# An antibody Fv against the helical face of RecX

The binder here covers a compact surface of the regulatory protein RecX from Gammaproteobacteria: a short loop and the helices that follow it. A tryptophan lies in the middle, surrounded by arginines, alanines and polar side chains.

The target sequence, possibly just one domain of the protein: MRLLARREHSARELAHKLAARGCAASTIDELLQALRQEGLQSDARFAESHARSRVERGYGPLKIRAELAERGVDEGLIEEALAPWSESWMELARGQWQKRFGQPPADRAAWAKQARFLQGRGFPSGLISRLMNEIERDTE

The starting antibody Fv: VH: EVQLVESGGGLVQPGGSLRLSCAASGFDPNEFWEHWVRQAPGKGLEWVASIYINLGASYYADSVKGRFTISADTSKNTAYLQMNSLRAEDTAVYYCAREPLPKGELQYYWGQGTLVTVSS VL: DIQMTQSPSSLSASVGDRVTITCRASQSISNHLAWYQQKPGKAPKLLIYSASTLQSGVPSRFSGSRSGTDFTLTISSLQPEDFATYYCQQIYTNRLTFGQGTKVEIK

Every structure and outcome below comes from computer prediction, with nothing measured in the lab. Binder residues carry HC (heavy chain) or LC (light chain), and unprefixed residues belong to the target. Numbering is sequential along each chain, not by an antibody scheme. Each step modifies the parent sequence, meaning the best design so far.

## W111 and the nearby loop

Step 1 mutates HC E to Y at position 31, W to D at 33 and A to L at 57. The predicted effect is strongly unfavorable for binding. In the parent, HC E31 forms a salt bridge with R116, HC W33 rests against R108 and W111, and HC A57 touches W111 and S129. The variant has no reliable pose, though giving up both a charge pair and a broad aromatic surface is plausibly costly.

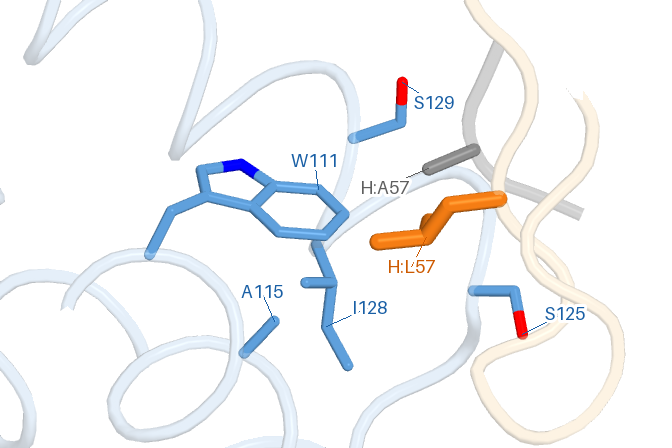
HC A to L at 57 near target W111, I128 and S129, with the old side chain gray, the new one orange and target residues blue. Each close-up shows one of several predicted models, with close polar atoms joined by dashes; the text goes by what most predictions agree on, which may be fewer bonds.

Step 2 changes HC A to I at 57, LC S to R at 30 and LC Y to N at 92. Following these mutations, the binder is expected to bind more tightly. HC I57 keeps alanine's contacts and also reaches I128, a natural hydrophobic partner. LC R30 hydrogen-bonds to the A106 backbone, where serine made no lasting contact. These gains may outweigh the loss of LC Y92's contacts with A106, D107 and R108. All three mutations enter the parent sequence.

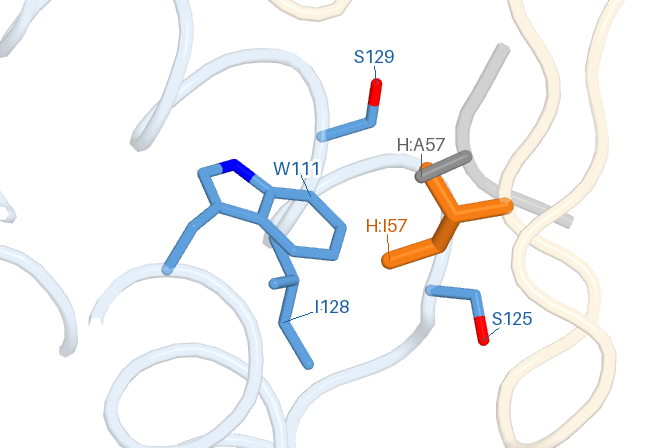
HC A to I at 57, with target W111, S125, I128 and S129.

## From R108 to S125

Step 3 tries HC E to F at 31, HC L to I at 55 and LC R to H at 30. The modelled interaction suffers badly. HC F31 lies against R116 but cannot pair with its charge. HC I55 still touches A115 and Q119 and adds R116, yet lacks leucine's backbone hydrogen bond to S125. The shorter LC H30 lets go of A106, and HC W33 leaves R108.

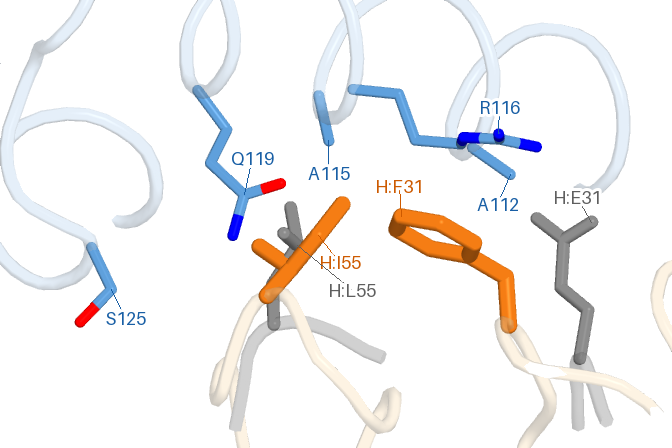
HC L to I at 55 and E to F at 31, with target A115, R116, Q119 and S125.

Step 4 combines HC L to N at 55, HC I to L at 57 and LC L to A at 96, with a strongly unfavorable predicted effect. No dependable pose emerges. The parent uses these residues against A115 and Q119, against W111 and I128, and against R108, respectively, so disturbed packing is a possible cause.

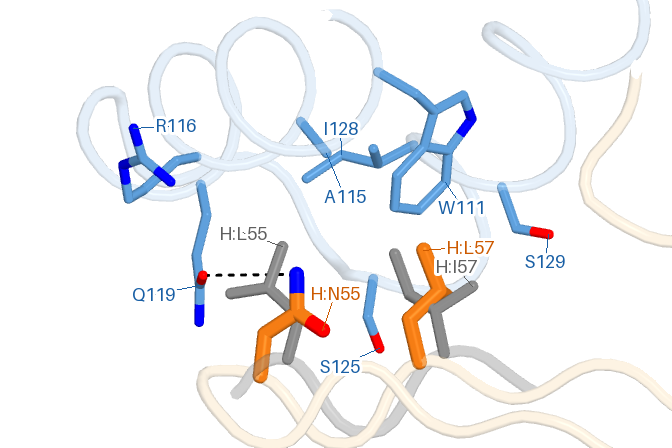
HC I to L at 57 and L to N at 55, with target W111, A115, Q119 and I128.

Step 5 makes HC L to S at 101, LC T to H at 93 and LC L to Y at 96. The binder is predicted to hold on far less tightly. LC Y96 keeps leucine's packing on R108 and adds a hydrogen bond, while the other two positions had only glancing contacts to lose. The cost may lie elsewhere: HC L55 loses its bond to S125, and LC R95 comes close to the similarly charged R137.

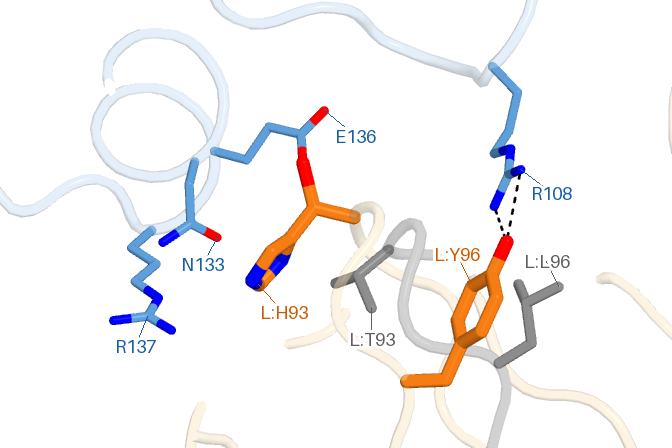
LC T to H at 93 and L to Y at 96, with target R108, E136 and R137.

Step 6 brings HC Y to R at 52, HC I to L at 57 and LC L to M at 96. The computed interaction suffers heavily, and the variant cannot be placed with confidence. HC Y52 had covered W111 and A112. Arginine removes that ring and puts positive charge on an arginine-rich surface, a likely but unproven liability.

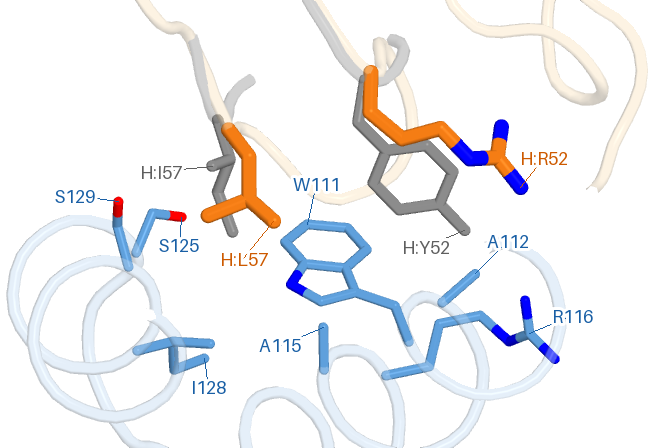
HC I to L at 57 and Y to R at 52, laid onto the parent's pose, with target W111, A112, R116 and I128.

## Around the target's arginines

Step 7 mutates HC L to F at 55, HC L to D at 101 and LC R to Y at 30. The effect on predicted binding is unfavorable. HC D101 turns a passing contact with A112 into a salt bridge with R116. However, HC F55 lacks the bond to S125 and LC Y30 only grazes A106, so the new charge pair apparently fails to cover two lost hydrogen bonds.

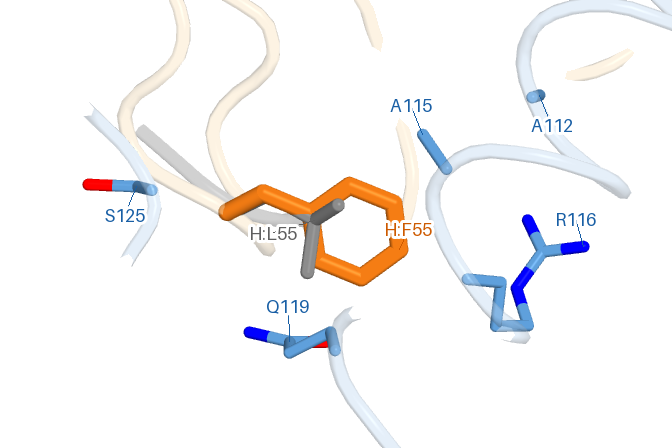
HC L to F at 55, with target A115, R116, Q119 and S125.

Step 8 changes HC W to E at 33, S to T at 58 and Q to K at 107. Following this, the binder is expected to bind less tightly. HC E33 trades packing on R108 and W111 for a salt bridge with R108. HC T58 gains backbone hydrogen bonds to S129 and N133, and HC 107 stays off the target. Meanwhile HC E31 loses R116, and HC L55 moves from A115 and Q119 to W111. The tryptophan's bulk may help hold these neighbors in place.

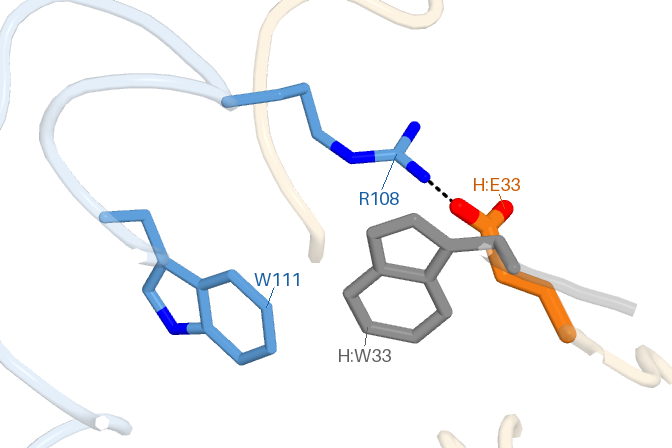
HC W to E at 33, with target R108 and W111.

Step 9 makes HC E to D at 31, HC P to K at 102 and LC H to N at 32. The modelled interaction benefits. HC D31 preserves the R116 salt bridge with a shorter side chain, LC N32 bonds to the A106 backbone as histidine did, and HC 102 makes no stable contact either way. LC R30 gains a hydrogen bond to the P105 backbone, which may help, but the contacts single out no mutation. All three are carried forward.

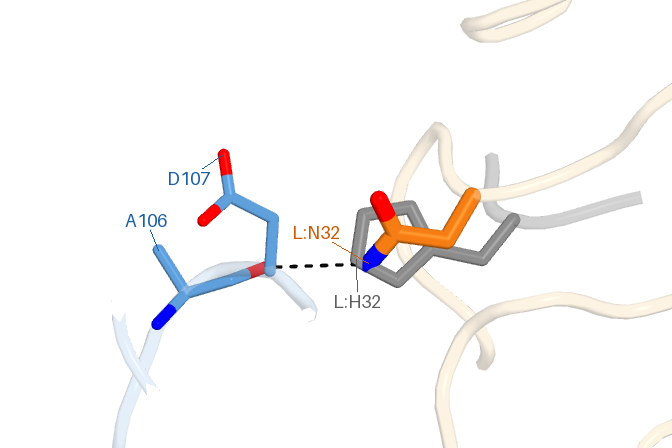
LC H to N at 32, with target A106 and D107.

## The helices facing the HC

Step 10 tries HC D to E at 31, L to F at 55 and Y to I at 59. The predicted effect is strongly unfavorable. The R116 salt bridge survives, but HC F55 loses A115 and S125. HC I59 touches W111 and N133 without tyrosine's hydrogen bond to N133, having no hydroxyl to offer. LC R30 also loses its bond to P105.

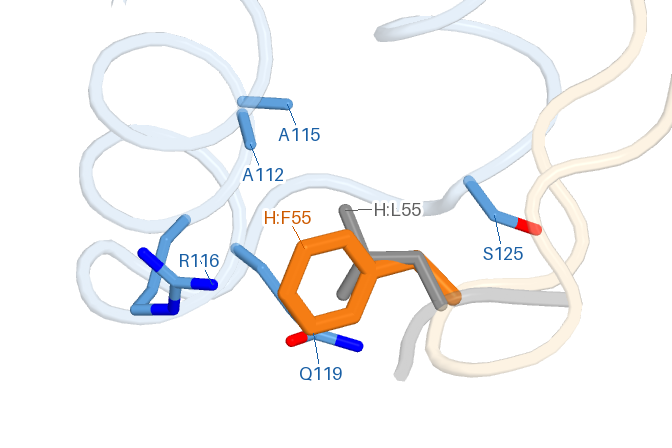
HC L to F at 55, with target A112, A115, R116, Q119 and S125.

Step 11 combines HC Y to F at 59, HC L to R at 101 and LC L to V at 96. Weaker binding is predicted. HC F59 retains W111 but not the N133 bond, and the smaller LC V96 scarcely reaches R108. HC R101 settles against A109, which leucine only brushed. With the LC N94 bond to R108 and the LC R30 bond to P105 also gone, the losses seem to dominate.

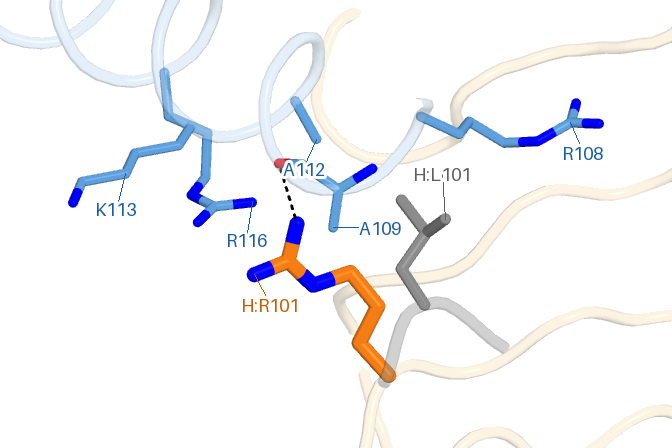
HC L to R at 101, with target R108, A109, A112 and R116.

Step 12 mutates HC N to L at 54, L to Y at 55 and Y to I at 59. The computed interaction suffers greatly, and the pose shifts. HC L54 drops a faint contact with Q119, and HC I59 loses N133. HC Y55 hydrogen-bonds to R116 but leaves A115 and S125. Salt bridges form at D107 and R137, yet HC D31 and HC Y52 lose their bonds to R116 and HC W33 leaves R108, suggesting the ring fits the original arrangement poorly.

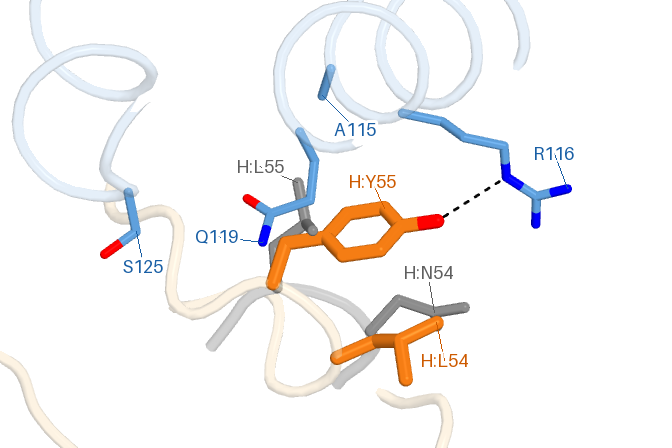
HC L to Y at 55 and N to L at 54, with target A115, R116, Q119 and S125.

## R108, W111 and their neighbors

Step 13 changes HC Y to H at 52, HC Y to F at 59 and LC L to A at 96. The effect on modelled binding is unfavorable. HC Y52 had packed on W111 and A112 and hydrogen-bonded to R116, whereas histidine only skims the latter two. HC F59 again lacks the N133 bond, and LC A96 hardly meets R108. Each replacement seems too short for its job.

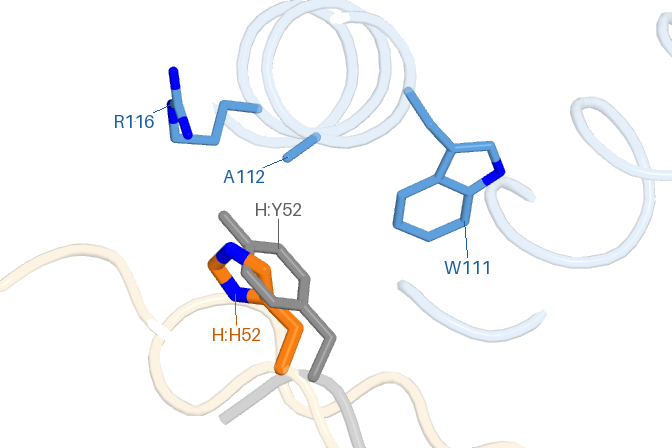
HC Y to H at 52, with target W111, A112 and R116.

Step 14 makes LC N to L at 32, N to P at 94 and L to Q at 96. The binder is expected to bind much less tightly. LC Q96 still packs on R108, but LC L32 loses the hydrogen bond to A106, and LC P94 loses the one to R108 and most of its W111 contact. Neither nonpolar side chain can replace an amide, which probably matters.

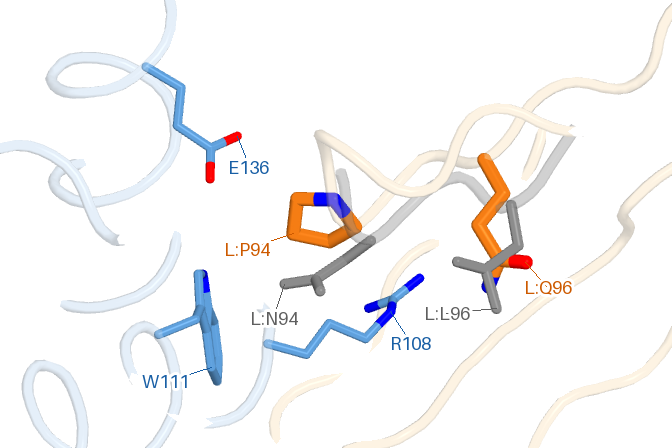
LC N to P at 94 and L to Q at 96, with target R108, W111 and E136.

Step 15 tries HC Y to S at 52, I to L at 57 and L to N at 101. The predicted interaction suffers severely, with no trustworthy pose. HC L101 made only light contacts, but serine is probably too small to cover W111 and A112 as HC Y52 did. All four variants with leucine at HC 57 lack a reliable pose, although that mutation never appears alone.

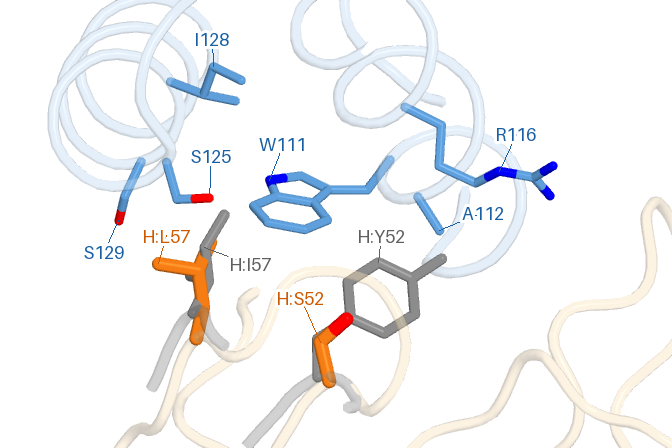
HC I to L at 57 and Y to S at 52, with target W111, A112, R116 and I128.

## What this surface asks of a binder

The best design is the one from step 9, carrying the mutations of steps 2 and 9: VH: EVQLVESGGGLVQPGGSLRLSCAASGFDPNDFWEHWVRQAPGKGLEWVASIYINLGISYYADSVKGRFTISADTSKNTAYLQMNSLRAEDTAVYYCAREPLKKGELQYYWGQGTLVTVSS VL: DIQMTQSPSSLSASVGDRVTITCRASQSIRNNLAWYQQKPGKAPKLLIYSASTLQSGVPSRFSGSRSGTDFTLTISSLQPEDFATYYCQQINTNRLTFGQGTKVEIK

It is predicted to bind far better than the starting Fv, with moderate confidence in the modelled interface.

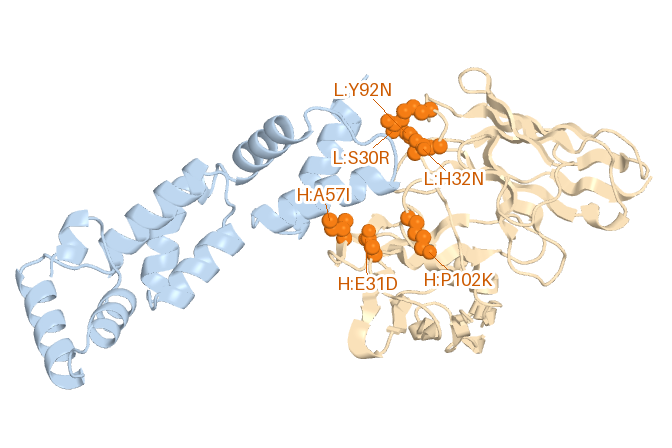
The final complex, with the target pale blue, the binder pale orange and side chains that differ from the start as orange spheres.

Because mutations always come in groups, preferences at single positions are inferences. The predictions favor surrounding W111 with aromatic and branched side chains: HC W33, HC Y52, HC I57 and HC Y59, with the tyrosines also bonding to R116 and N133. They favor leucine at HC 55, against A115 and Q119 with its backbone bonded to S125.

The target's arginines are met by acids, HC D31 for R116 and the never-mutated HC E99 for R108, which also gets a hydrogen bond from LC N94 and packing from LC L96. The loop backbone at P105 and A106 suits hydrogen-bond donors such as LC R30 and LC N32.

The predictions argue against leucine at HC 57, rings at HC 55, smaller residues at HC 33, HC 52 or LC 96, losing the HC Y59 hydroxyl, and adding a salt bridge at the expense of established contacts.